Engineer: The target is a bacterial DinB-like domain-containing protein, and the site spans helices and neighboring loops. The binder is a nanobody.

Target sequence: MDPRLKRLQEEVASAIAAVPPERWHSGPPGKWCAAEILEHLYLTYTGTMKGLERMTAAGKPLAMSATWAQRGRFLVVLGLGWMPSGREAPAMALPRGLPPEKVLAEIGVKIREMDECIRRCEEKFGAKTKLLDHPILGPLTGTQWRKFHLVHGRHHAKQIRRRGELGER

Starting nanobody: QLQLVESGGGLVQPGGSLRLSCEASGFTVSEILMYWYRQAPGKQRELVAFITANGFTYYADSVKGRFTISRDNAKNTVYLQMNSLRPEDTAIYYCVTTLYKNKKLKAYWGKGTPVTVSS

Co-folded model of the target and the binder:
Amino acid sequence: MDPRLKRLQEEVASAIAAVPPERWHSGPPGKWCAAEILEHLYLTYTGTMKGLERMTAAGKPLAMSATWAQRGRFLVVLGLGWMPSGREAPAMALPRGLPPEKVLAEIGVKIREMDECIRRCEEKFGAKTKLLDHPILGPLTGTQWRKFHLVHGRHHAKQIRRRGELGER
Amino acid sequence: QLQLVESGGGLVQPGGSLRLSCEASGFTVSEILMYWYRQAPGKQRELVAFITANGFTYYADSVKGRFTISRDNAKNTVYLQMNSLRPEDTAIYYCVTTLYKNKKLKAYWGKGTPVTVSS
Repeated sequence: MDPRLKRLQEEVASAIAAVPPERWHSGPPGKWCAAEILEHLYLTYTGTMKGLERMTAAGKPLAMSATWAQRGRFLVVLGLGWMPSGREAPAMALPRGLPPEKVLAEIGVKIREMDECIRRCEEKFGAKTKLLDHPILGPLTGTQWRKFHLVHGRHHAKQIRRRGELGER
Repeated sequence: QLQLVESGGGLVQPGGSLRLSCEASGFTVSEILMYWYRQAPGKQRELVAFITANGFTYYADSVKGRFTISRDNAKNTVYLQMNSLRPEDTAIYYCVTTLYKNKKLKAYWGKGTPVTVSS
């Protein structure tokens, strides 16, 4: 598995470890609890795989030219490794109330499956080919998708850890 | 109906080994996330390790490389193999799980098994 996604797997596992078993549904009013944040990550990984599957079925990459706004966000997120707070998630990645047992059991495997999916697309279309548009960042290569998921996963892992700490303050 | 029963704790010298067992009833250990926690006197509970239904394992940094979590699905049992034990590992060790009931994850804790590492 690519080192970035191995690291993502460890960061997500560390975040799970930081939430006491009684606190998965704790959180400030109007904000996601730890379980919802974890579900958001899960849906982000499965959503990436679905997009790549649609690209493969079409027989060509589904990437378009980046806008200037996407290029700027690309530089901040992928170049500097910083994920802005407060941006809304795409609708497909919004928590829907999936059983948290399923999310907890599967999320590590979904990261590995996503890495394998990206690898197959790279083998078919080339490692430097923009495979699929990210709605916020624009078109990304397989390596850039992996870097995005690491940066995004670290951002939410920090949030999950803070949800585990809420009753301590 | 749900029960988690830990066993295998005891007194051991530094550098020694113990294997903890957690026998589950009322659910299947291969289908859910299983944890080992520990609590030393005067300290908060801390995670030691977990294993997911799909076999993914996690270890706290303090035990990584020395402890191994595993399960035996035929016996509905989760194990913690503890090698190279140190006095800092002295604690009550708990088997823990979460189950989704009434739109919430609910935590279930075993009674604990004491481990003492002392010369």

Analyst: The structures and binding changes we discuss are all computed predictions, not laboratory measurements.

Engineer: The first candidate is L105T, in the nanobody's CDR3. What does the leucine do, and how does threonine compare?

Analyst: L105 rests against target W24 and P100, and its backbone hydrogen-bonds to target H25. With threonine, predicted affinity is higher, making this the current lead. T105 gives up P100 but adds a side-chain hydrogen bond to H25, while binder Y35 gains one to W24. A small polar group seems to suit this spot.

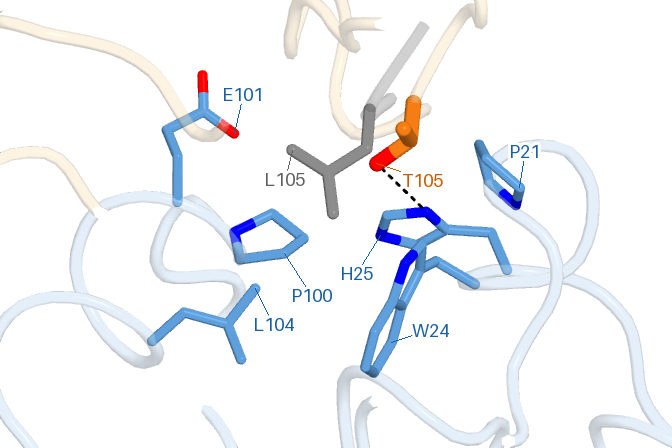
L105T is shown with the old side chain gray, the new one orange, and target residues including W24, H25 and P100 blue. The close-ups each come from a single predicted structure, whose polar contacts are dashed; the description keeps to bonds found in a majority of the models.

Engineer: What about adding Y58T and A107I?

Analyst: Y58 in CDR2 lies across target A13, S14 and A17, and A107 in CDR3 touches target P21 and E22. The candidate is far inferior by the score and is dropped. No reliable binding arrangement emerges, so I cannot separate losing the ring from crowding by isoleucine.

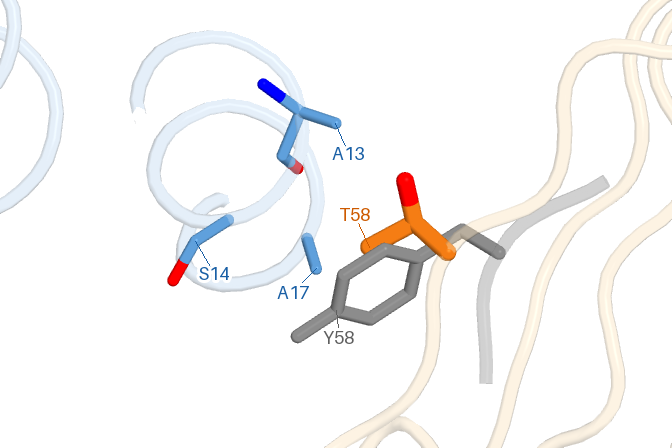
Y58T is shown beside target A13, S14 and A17.

Engineer: And F50A with Y58L, both in CDR2?

Analyst: F50 contacts target I16 and A17, on the helix Y58 covers. The pair is expected to reduce affinity sharply, so the current lead stays. The nanobody's placement becomes uncertain, perhaps because removing both rings leaves too little surface against that helix.

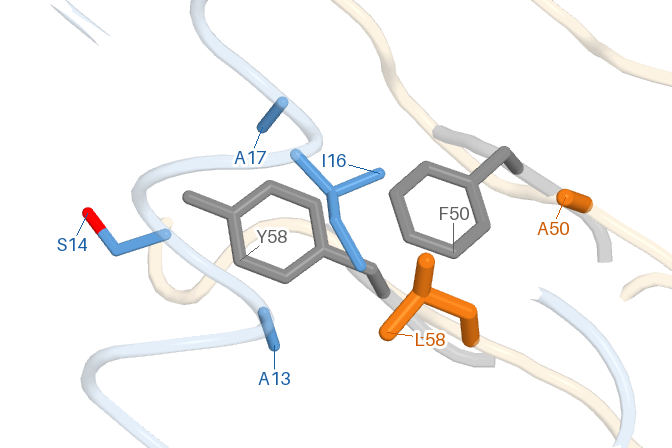
F50A and Y58L appear with target A13, S14, I16 and A17.

Engineer: How does T105I fare?

Analyst: T105 touches target W24 and hydrogen-bonds to target H25. The isoleucine version is predicted to bind more weakly, and threonine stays. I105 contacts target W24, H25 and P100 and keeps the backbone bond, but the side-chain bond disappears, as does binder Y35's bond to W24. Both residues are beta-branched, which suggests the hydroxyl is worth more here than extra hydrocarbon.

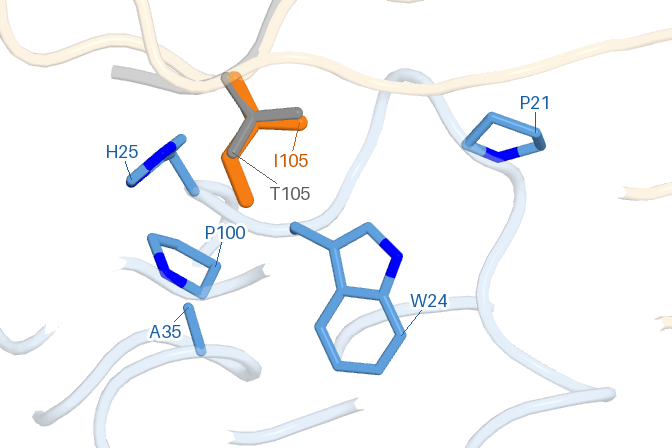
T105I is drawn near target W24, H25 and P100.

Engineer: What happens with Y58S and Y100F?

Analyst: Y58 covers target A13, S14 and A17, while Y100 in CDR3 meets target H25, P99 and P100. Predicted affinity is much lower, and neither mutation is kept. There is no dependable complex to inspect. Losing a whole ring is the larger chemical change, but losing Y100's hydroxyl could also contribute.

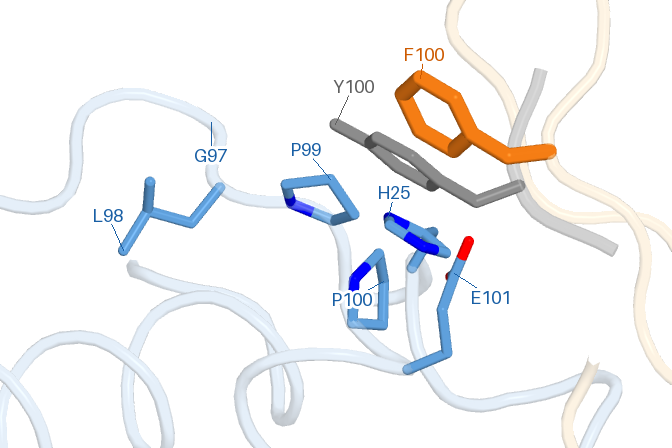
Y100F is shown with target H25, P99 and P100.

Engineer: And A53S together with T105S?

Analyst: A53 in CDR2 only grazes target A105, and T105 engages target W24 and H25. This candidate is predicted to bind much more tightly and becomes the current lead. S53 remains peripheral. S105 keeps the H25 bonds and adds one to target E101. Binder L33 gains target W24 and E101, and binder F50 trades target I16 for L104, though binder Y35's bond to W24 and V96's contact with target P21 go. The smaller serine may let the interface settle differently, but neither mutation is isolated.

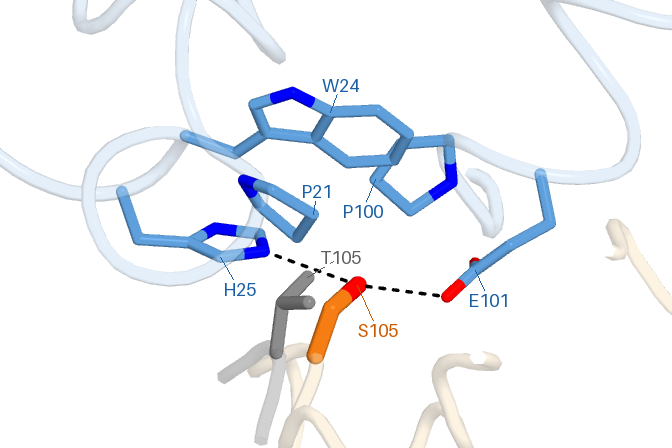
T105S appears among target W24, H25 and E101.

Engineer: What do F50Y and Y100W do on that background?

Analyst: F50 now sits against target A17 and L104. Y100 follows target L98, P99 and P100 and hydrogen-bonds to the backbone of target G97. The pair is inferior by the score and is set aside. Y50 hardly reaches the target, and W100 adds target H25 but loses the G97 bond. Either a hydroxyl in a nonpolar patch or the missing bond could be responsible.

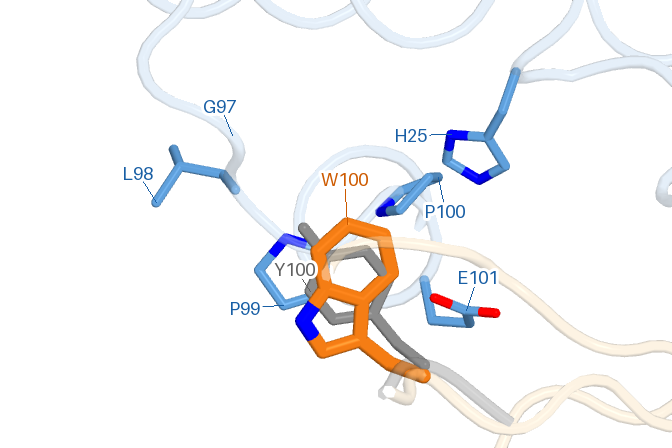
Y100W is drawn with target H25, G97, L98, P99 and P100.

Engineer: How about I32K and Y35F in CDR1?

Analyst: I32 has no stable target contact, and Y35 touches target P21. These mutations are expected to enhance affinity, and both join the current lead. K32 also lacks a steady partner, while F35 contacts target P21 and W24. Removing the hydroxyl plausibly improves the fit against those rings, although an electrostatic contribution from lysine remains possible.

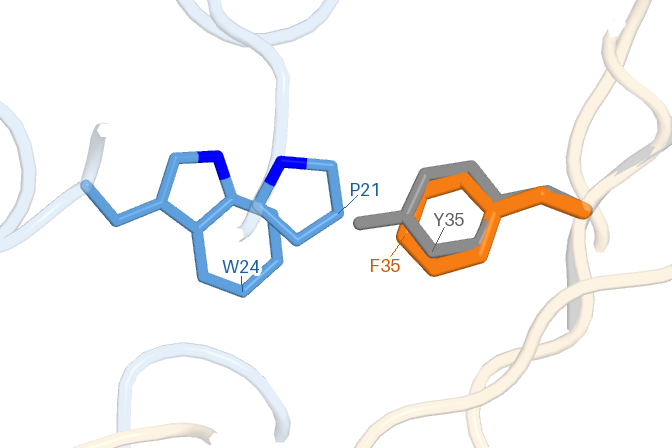
Y35F is shown beside target P21 and W24.

Engineer: Suppose F35Y is paired with Y100D?

Analyst: F35 meets target P21 and W24, and Y100 engages target G97, P99 and P100. Predicted affinity is far lower, so both aromatics stay as they are. The binding geometry is unresolved. Since earlier leads tolerate Y35, I suspect the short, charged aspartate, a poor partner for prolines.

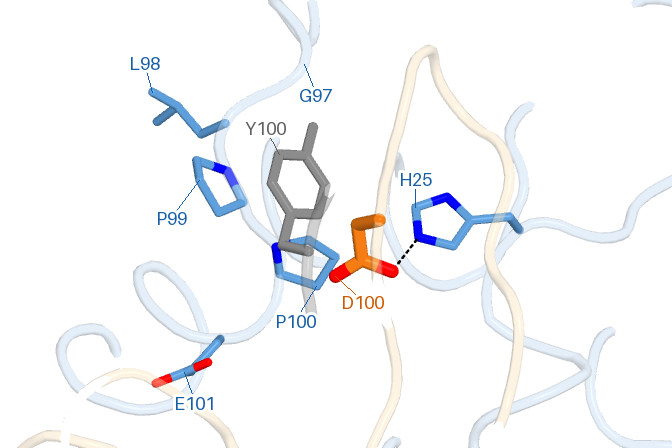
Y100D appears near target G97, P99 and P100.

Engineer: What about T52S alone?

Analyst: T52 in CDR2 leans on target L104 and A105. Serine is expected to reduce affinity and is not adopted. It retains only A105, and target W24 loses binder L33 while gaining binder T98. Threonine's methyl group probably fills useful space against the target leucine.

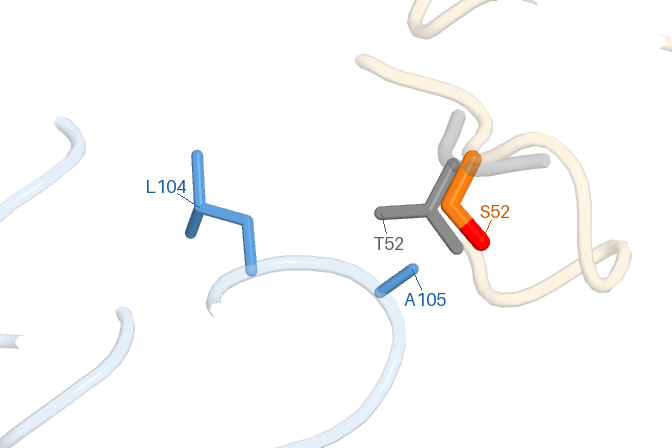
T52S is shown against target L104 and A105.

Engineer: And L33V with F56K?

Analyst: L33 in CDR1 reaches target W24, E101 and L104, whereas F56 in CDR2 just brushes target A13. The candidate is predicted to bind more weakly, leaving the current lead in place. V33 no longer reaches W24, and K56 finds no lasting partner. Binder F35 also loses target P21, and T52 loses target L104. Shortening the leucine may loosen this nonpolar cluster, though lysine's share is unknown.

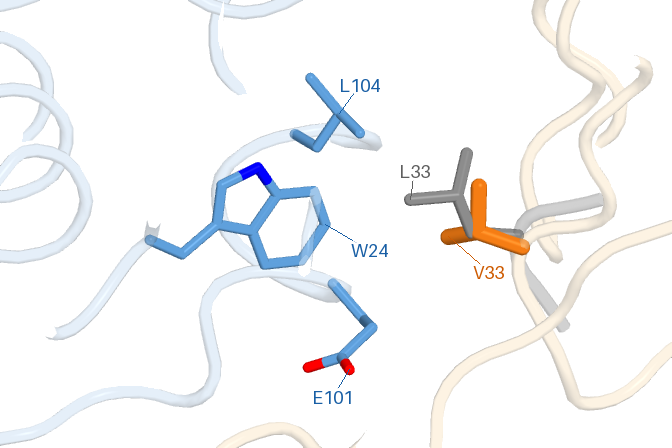
L33V is drawn with target W24, E101 and L104.

Engineer: What if L33V comes with Y58T instead?

Analyst: Alongside those L33 contacts, this involves Y58's hold on target A13, S14 and A17. It is far inferior by the score and is discarded. V33 keeps only target L104, and T58 only A13. The steeper drop than with the previous pair points toward lost helix coverage.

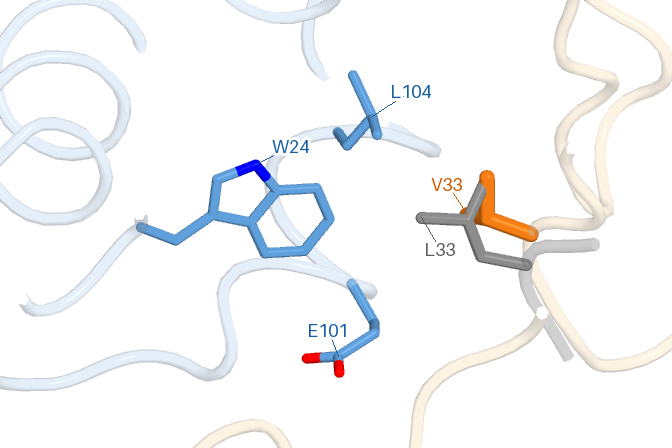
L33V appears beside target W24, E101 and L104.

Engineer: How do Y58N and S105T compare?

Analyst: Y58 spans that same helix, while S105 touches target W24 and hydrogen-bonds to target H25 and E101. Predicted affinity is much lower, so neither carries forward. N58 reaches only target A13. T105 keeps H25, moves from W24 to target P21 and loses the E101 bond. Binder K32 gains a salt bridge to E101, apparently too little to offset the losses.

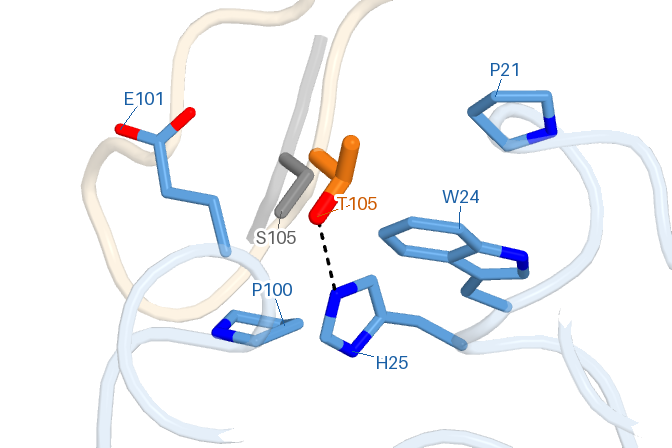
S105T is shown among target P21, W24, H25 and E101.

Engineer: And Y58W with Y100K?

Analyst: The tyrosines cover the target's A13 helix and its G97 to P100 stretch, respectively. This candidate is inferior by the score, and both tyrosines remain. W58 preserves the helix contacts and adds a hydrogen bond to target S14, but K100 retains only target P99. That suggests lysine is the cost, without establishing whether tryptophan helps.

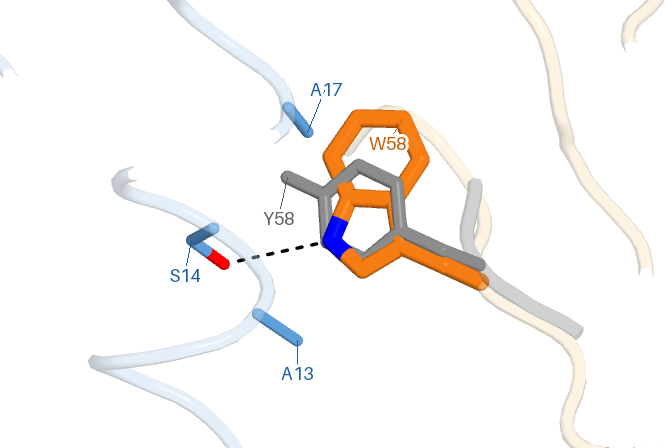
Y58W is drawn against target A13, S14 and A17.

Engineer: What comes of N54M and K104Q?

Analyst: N54 in CDR2 touches target A105 and hydrogen-bonds to its backbone, and K104 in CDR3 rests on target H25. The pair is expected to reduce affinity and is not kept. M54 spreads over target A105, E106 and V109 without the bond, while Q104 still touches H25. Broader contact may not replace that bond, though the lost positive charge could matter too.

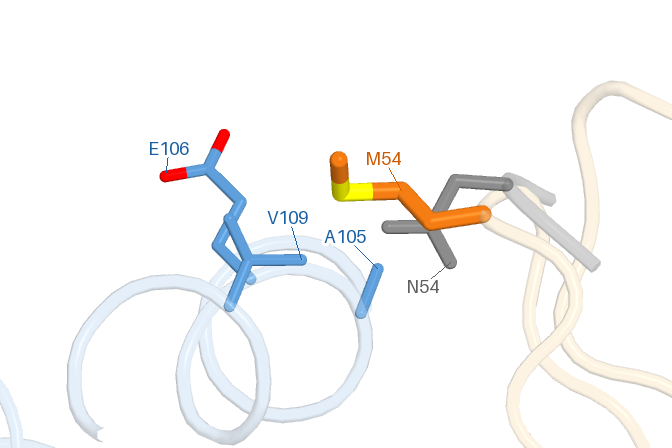
N54M appears with target A105, E106 and V109.

Engineer: How about Y100V with S105T?

Analyst: Y100 engages target G97, P99 and P100, and S105 engages target W24, H25 and E101. The candidate is predicted to bind more weakly, so the current lead stands. V100 keeps only target P100. T105 touches target P21 and retains its side-chain bond to H25, but loses its other bonds. Binder K32 again pairs with E101, yet reduced contact at both mutated positions probably outweighs it.

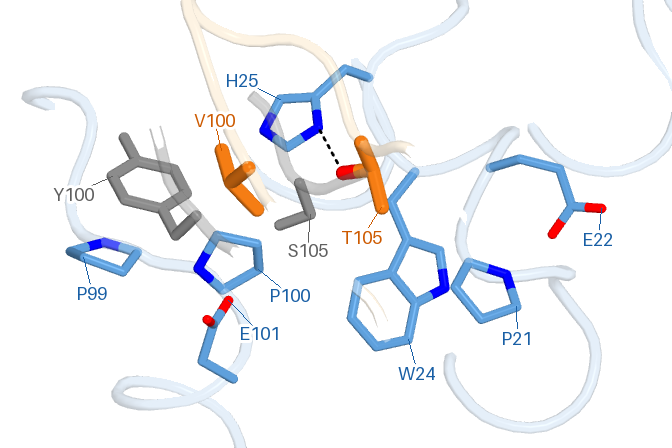
Y100V and S105T are shown with target P21, W24, H25, P99, P100 and E101.

Engineer: Which design is best overall?

Analyst: The one carrying I32K, Y35F, A53S and L105S relative to the start. Its predicted affinity is far higher, and its interface is confidently modelled.

Final nanobody: QLQLVESGGGLVQPGGSLRLSCEASGFTVSEKLMFWYRQAPGKQRELVAFITSNGFTYYADSVKGRFTISRDNAKNTVYLQMNSLRPEDTAIYYCVTTLYKNKKSKAYWGKGTPVTVSS

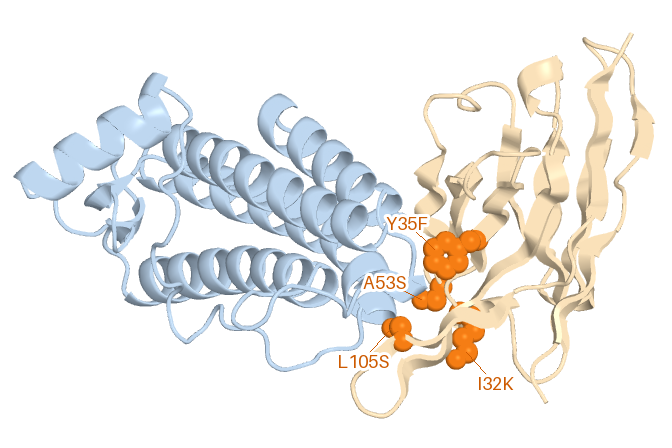
The final complex shows the target pale blue, the binder pale orange, and side chains differing from the start as orange spheres.

Engineer: So what does this target want from a binder?

Analyst: The predictions favor a nonpolar cluster of binder L33, F35, F50 and T52 against target A17, P21, W24 and L104, flanked by tyrosines: Y58 over the target's A13 to A17 helix, and Y100 along its P99 and P100 with a bond to G97. They favor a small hydroxyl side chain at binder 105, with serine reaching target H25 and E101, and a hydrogen-bonding one at 54. Framework R45 and W109 engage target E22, though no candidate varies them.

They argue against bulky hydrocarbon at binder 105 and trimming T52. From paired mutations, and so less certainly, they also discourage shortening L33, putting small or charged residues at binder 100 and, above all, removing the aromatic ring at 58.